The binder covers a patch of ribosomal RNA small subunit methyltransferase E, from Gammaproteobacteria, where a helix and neighbouring strands present greasy side chains and loops offer exposed backbone. All structures and outcomes here are computed, with no binding measurements behind them.

Target sequence: MRTIRTYVDLPLSAGAELDLPAAAAEHLVRVLRLAVGNPVTLFNGDGHDYAATLLSVGRGATHVRITAMQVNAAESPFALTLAQGLARGDKMDLVVQKATELGVTRVVPLVTERSEVRLDAARAAKRHEHWRAIAVSACEQCGRARVPEILPATPLAAWLTALPDDGALRLALLPTATCSLRQLPAPAAGALVVIGPEGGLGAQDIAALVDAGFTGLNLGPRILRTETAGLAALAALQAMHGDF

Starting nanobody, numbered sequentially rather than by an antibody scheme: QVQLQESGGGLVQAGGSLRLSCAASGHTSSINAIGWFRQAPGKEREFVGAIYFFWGITSYADSVKDRFTISRDNAKNTVYLEMNNLKPEDTAVYYCAAAGWGTRSYTEPEKYSYWGQGTQVTVSS

Folding the sequences together gives this model.
Amino acid sequence: MRTIRTYVDLPLSAGAELDLPAAAAEHLVRVLRLAVGNPVTLFNGDGHDYAATLLSVGRGATHVRITAMQVNAAESPFALTLAQGLARGDKMDLVVQKATELGVTRVVPLVTERSEVRLDAARAAKRHEHWRAIAVSACEQCGRARVPEILPATPLAAWLTALPDDGALRLALLPTATCSLRQLPAPAAGALVVIGPEGGLGAQDIAALVDAGFTGLNLGPRILRTETAGLAALAALQAMHGDF
Amino acid sequence: QVQLQESGGGLVQAGGSLRLSCAASGHTSSINAIGWFRQAPGKEREFVGAIYFFWGITSYADSVKDRFTISRDNAKNTVYLEMNNLKPEDTAVYYCAAAGWGTRSYTEPEKYSYWGQGTQVTVSS
Repeated sequence: MRTIRTYVDLPLSAGAELDLPAAAAEHLVRVLRLAVGNPVTLFNGDGHDYAATLLSVGRGATHVRITAMQVNAAESPFALTLAQGLARGDKMDLVVQKATELGVTRVVPLVTERSEVRLDAARAAKRHEHWRAIAVSACEQCGRARVPEILPATPLAAWLTALPDDGALRLALLPTATCSLRQLPAPAAGALVVIGPEGGLGAQDIAALVDAGFTGLNLGPRILRTETAGLAALAALQAMHGDF
Repeated sequence: QVQLQESGGGLVQAGGSLRLSCAASGHTSSINAIGWFRQAPGKEREFVGAIYFFWGITSYADSVKDRFTISRDNAKNTVYLEMNNLKPEDTAVYYCAAAGWGTRSYTEPEKYSYWGQGTQVTVSS
């Protein structure tokens, strides 16, 4: 049986008692209908699961006691960054949700040459908060106790300039690329995967990626949609080097 | 351990054509790109163009764009530089160089790990 998992942005320790934040309390009590004595698992992103019991529910407060702490084993040992060209509509929600389930370490929404989405600072901040909330919800569902890092939307060139020299494989998916998964060298430190938006990567994007040490990767003979391509790459890399 | 050997250089009249070859041997699976460079007497080694094995693209210096073409024969582990409409200022020793995975800044000679011995191209007016 699955115990309900709830994220709280608070310090947690075994033996402590706390009032749950209002949003978590409302979800547990009103939506999920938990009662006094029912178990819940709390996590705050530190990599641990905190077993807790509801002590009181009611007007104004939901109070819990943490009875145990356990290291969560759901994190992949292989670091994966998905750098996703901003997709139209709610496709980015799907990408963030499903990449989290696949064990992604970091998601970077990218503004590329052919991106149709234009974001000012205020809209970018709102989307960043929304996508982080999607990742948190995905962790509650899939059992992760570390929330993947979701970066604010970033121009490709700026992101490339800031990349550390850490031995990660640098990959960009293209239908015209000729590197297959079987040809990849053994990664020293994980992988970065760049996916273009619906219109694909443009010539300026490709030139910048080449100059930044990326290799073009082909995932077979069929054209994958942008929201599919990154998820397929994550799954394949988890199978080759991670925990699949 | 990669070894590169250029061939095909020589003397040609202005407006003529030459094809250079760069044959690769040894641990060739480590090669991600082949760059062509040239060096005229008294000058620094300059980028001519490159082929990026896994991107399926080539790039060229502006001075040779539309006159030079780089191609690859995978079966022979050989990269070619086709030079057309040659000019006296193309006179130089031409080198091929190999870059491995993760190489950046392909126009910079110091980023390439393995080099051929060079082949002389002389274009007379």

At the start, the binder's CDR2 sets W55 among target A172, L174, I206, L209, V210 and F214, while F53 and F54 hydrogen-bond through their backbone to target T178. In CDR3, W101 lies against target C179, P185 and T215, and R104 forms a salt bridge with target D165. Each variant mutates the best design so far, called the parent sequence.

The N32→Y, Y52→F variant looks like a far worse predicted binder than the parent sequence. In CDR1, N32 only grazes target T215, whereas Y32 rests on it and bonds to the target's F214 backbone. In CDR2, F52 keeps the tyrosine's contact with target V210. Binder F54 loses a hydrogen bond to target T178, but the contacts hardly explain so large a drop.

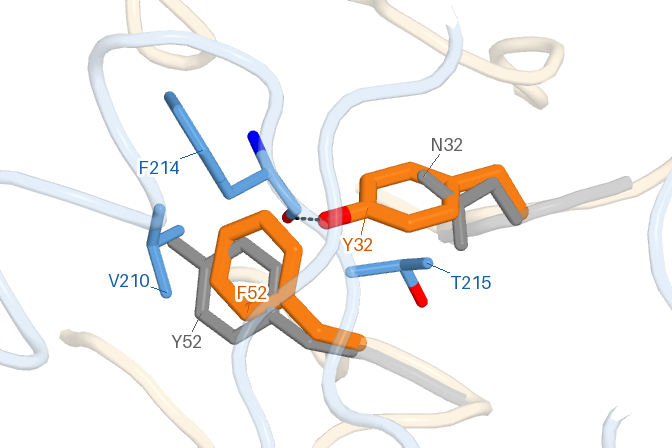
N32→Y and Y52→F with target V210, F214 and T215, showing old side chains in gray, new ones in orange and target residues in blue. Only one of the repeated predictions is pictured each time, with dashes for its possible hydrogen bonds; the text counts only contacts that most of the models share.

With Y52→I, F54→H, G102→W and R104→G, the modelled interaction loses a great deal of strength. No reliable binding arrangement emerges. The mutations remove the rings touching target V210 and C179, delete the salt bridge and add bulk near target G213, so several causes are plausible.

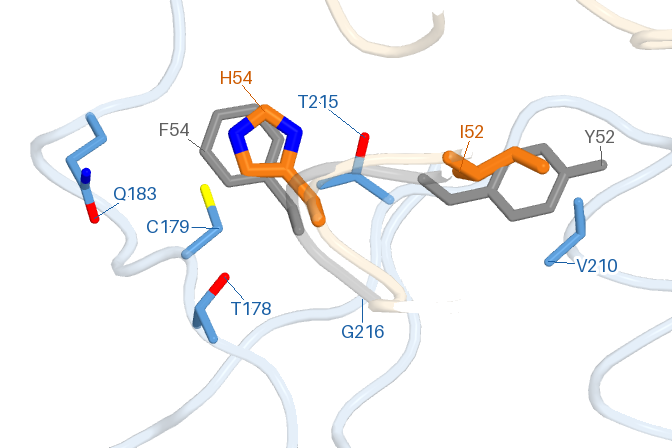
F54→H and Y52→I with target T178, C179, Q183, V210, T215 and G216.

The predicted consequence of Y52→V with Y106→F is greatly weakened binding. Both tyrosines lean on target V210 in the parent sequence, and the variant cannot be placed with certainty. Valine may be too short, or the Y106 hydroxyl may matter.

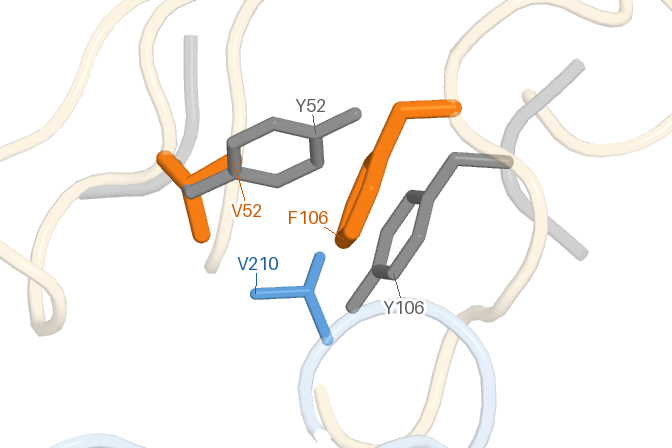
Y106→F and Y52→V with target V210.

Under Y52→R and F54→I, computed target engagement is sharply reduced. The binding geometry is again uncertain. A charge beside the target's greasy V210 could be costly, as could losing the flat ring against target C179 and T215.

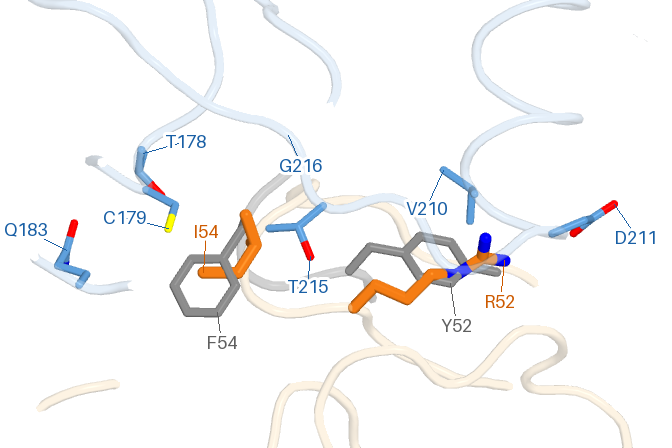
F54→I and Y52→R with target T178, C179, Q183, V210, D211, T215 and G216.

The W101→N variant looks like a better predicted binder, and it becomes the parent sequence. Asparagine leaves the tryptophan's site for target L169 and R170, hydrogen-bonding to the R170 backbone and to T215. Binder N32 now bonds to target F214 and T215, and G102 pairs backbone to backbone with target G213, although CDR2 loses its bonds to target T178. The small amide probably lets the loops settle against polar groups that the bulky ring kept out of reach.

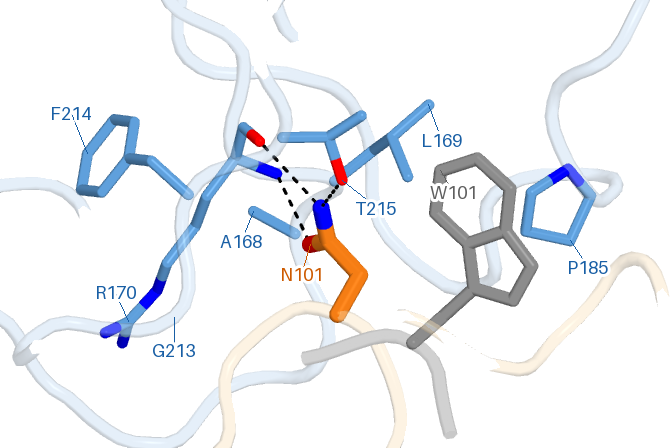
W101→N with target A168, L169, R170, P185, G213, F214 and T215.

The interaction made by the G102→R, R104→K variant is predicted to lose much of its strength. Before, G102 bonds to target G213 and R104 to the target's L160 backbone; afterwards, no dependable complex is found. A side chain at 102 may crowd this close backbone approach, and lysine offers fewer hydrogen-bond donors than arginine.

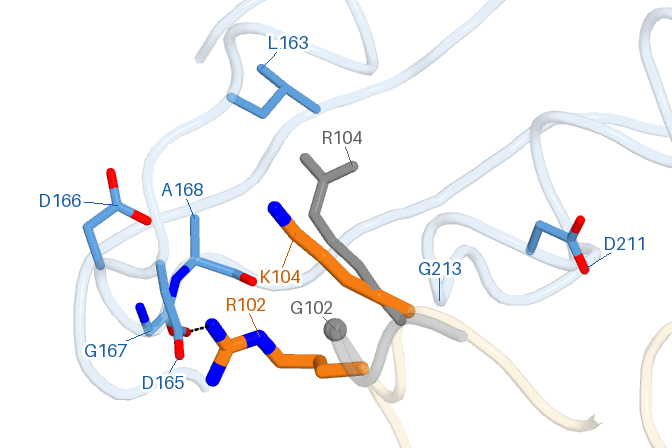
R104→K and G102→R with target L163, D165, D166, G167, A168, D211 and G213.

For G102→L with Y106→H, the expected consequence is much weaker binding. Both original residues meet target G213, and the variant's position is unresolved. Crowding at 102 fits again, though histidine could contribute.

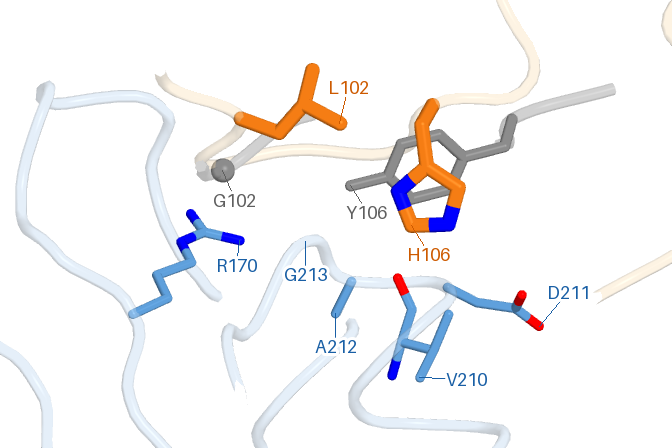
Y106→H and G102→L with target R170, V210, D211, A212 and G213.

Together, I34→M, F53→W, F54→Y and G56→N improve predicted engagement, and all are carried forward. Y54 keeps a ring against target C179 and T215 and restores backbone pairing with target T178. W53 and N56 now brush that threonine, while position 34 in CDR1 still has no lasting target contact. A better-seated CDR2 is plausible, but no single mutation can take the credit.

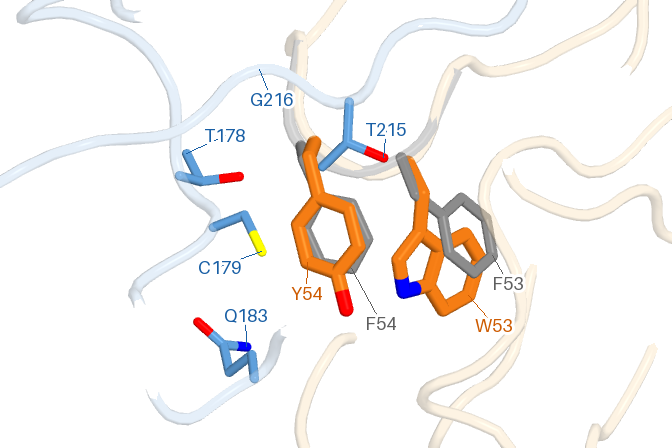
F54→Y and F53→W with target T178, C179, Q183, T215 and G216.

The Y54→D, G102→T variant is predicted to be a far worse binder than this parent sequence. It has no trustworthy placement. Aspartate puts a small charged group where a ring covers target C179 and T215, and threonine adds branching beside target G213. Either could be responsible.

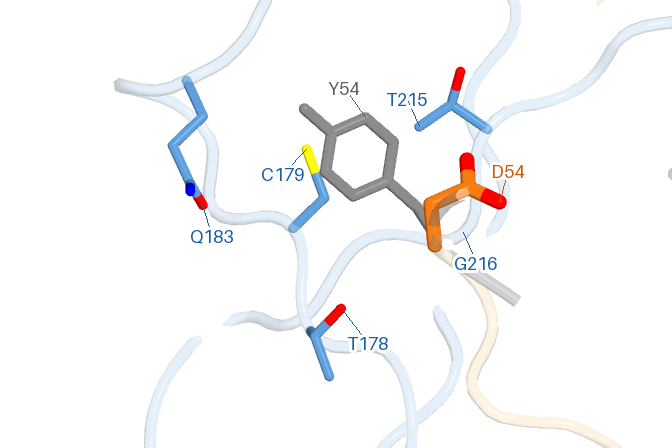
Y54→D with target T178, C179, Q183, T215 and G216.

With W55→F, the modelled interaction roughly keeps its strength, and the parent sequence stays. Phenylalanine loses target A172 and L209 and the hydrogen bond to the target's F214 backbone. It still meets target L174, I206, V210 and their neighbours, and binder Y54 gains contact with target G216. Aromatic packing therefore seems to matter more here than the indole's hydrogen bond.

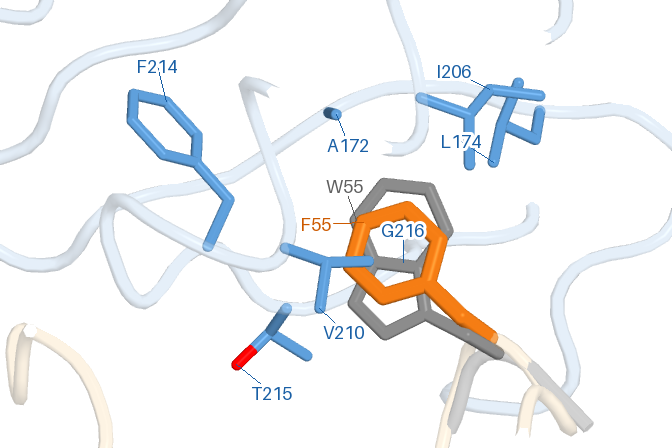
W55→F with target A172, L174, I206, V210, F214, T215 and G216.

The predicted consequence of T103→Q and Y112→R, both in CDR3, is stronger binding, so both join the parent sequence. Q103 gives up the threonine's backbone bond with target G213, and position 112 has no persistent target contact before or after. However, binder R104 gains a bond to the target's L163 backbone, and S105 regains backbone pairing with target D211. The benefit may be indirect, through loop shape.

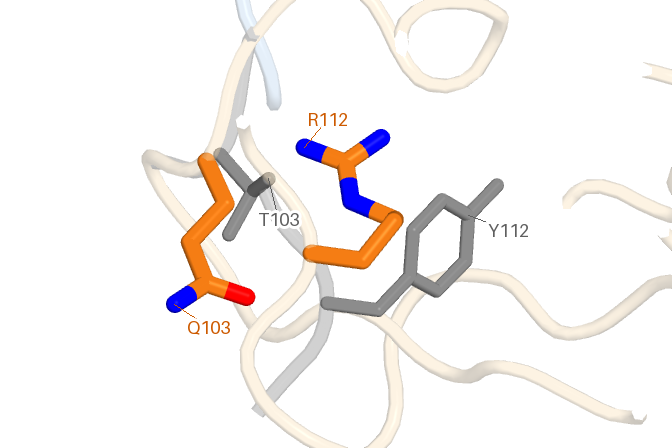
T103→Q and Y112→R, with no target residue close enough to be drawn.

S29→L with S105→N gives comparable computed engagement, and neither is kept. In CDR1, leucine skims target Q183 and P185 just as serine does. N105 retains the bond with target D211, which runs between backbones and so probably asks little of the side chain.

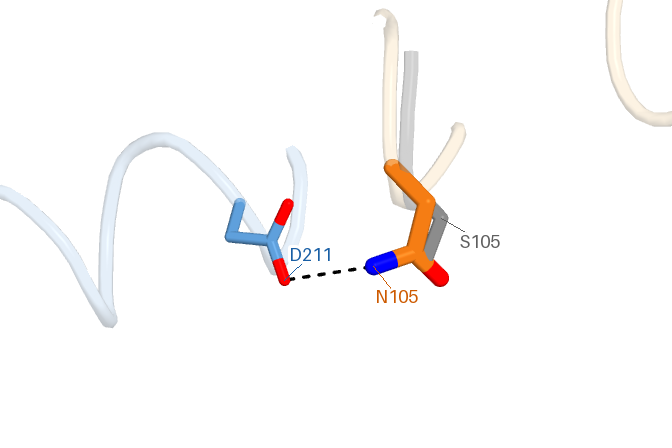
S105→N with target D211.

The I57→F variant looks like a far worse binder in the prediction. This CDR2 isoleucine lightly touches target I206 and V210, whereas phenylalanine presses on V210. Meanwhile, binder Y54 loses a bond to target T178 and R104 loses its bond to target L163. The larger ring may shift the whole binder, costing more than the extra packing earns.

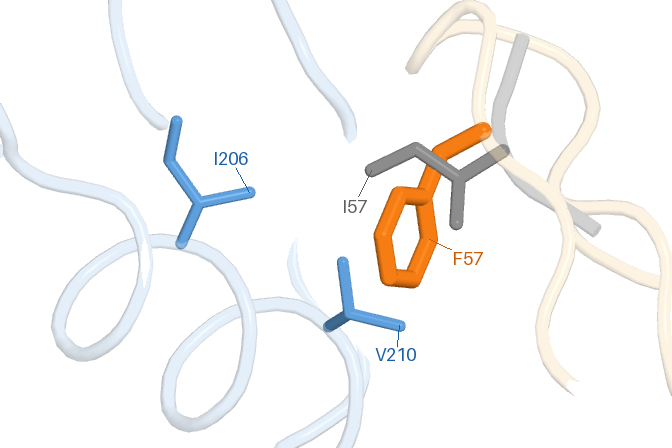
I57→F with target I206 and V210.

The interaction of the N32→S, R104→K variant loses predicted strength. Serine drops the asparagine's hydrogen bonds to target G213, F214 and T215. Lysine stays against target A212 and near the like-charged R170, but loses arginine's bonds to the target's L160 and L163 backbone. A bond to target T178 also passes from binder Y54 to W53. Both replacements stay polar, so reach and bonding geometry probably matter.

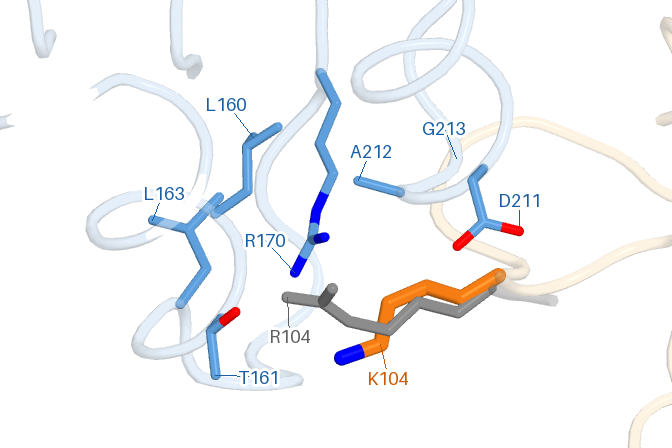
R104→K with target L160, T161, L163, R170, D211, A212 and G213.

The best design carries I34→M, F53→W, F54→Y, G56→N, W101→N, T103→Q and Y112→R. It is predicted to bind far better than the start, with a confidently modelled interface.

Final sequence: QVQLQESGGGLVQAGGSLRLSCAASGHTSSINAMGWFRQAPGKEREFVGAIYWYWNITSYADSVKDRFTISRDNAKNTVYLEMNNLKPEDTAVYYCAAAGNGQRSYTEPEKRSYWGQGTQVTVSS

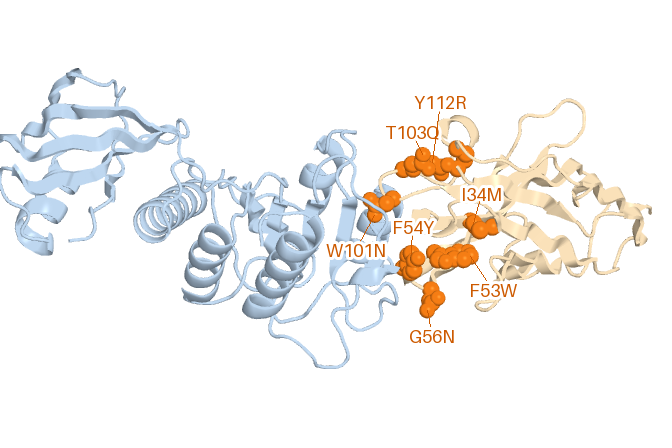
The final complex, with the target pale blue, the binder pale orange and side chains that differ from the start as orange spheres.

For this target, the predictions favor an aromatic anchor, tryptophan or phenylalanine, at binder position 55, against target L174, I206 and V210. They also favor tyrosine at 52 on target V210 and a ring at 54 over target C179 and T215. Around that core, they favor hydrogen bonds to the target's backbone: from N32 to G213 and F214, from N101 to R170, from G102 to G213 and from R104 to L160 and L163. Position 105 bonds to target D211 with either serine or asparagine.

The clearest things to avoid are tryptophan at 101 and phenylalanine at 57. Replacing N32, Y52, G102, R104 or Y106, or putting histidine, isoleucine or aspartate at 54, also fares poorly in the predictions, although those mutations always come with others and their individual costs remain uncertain.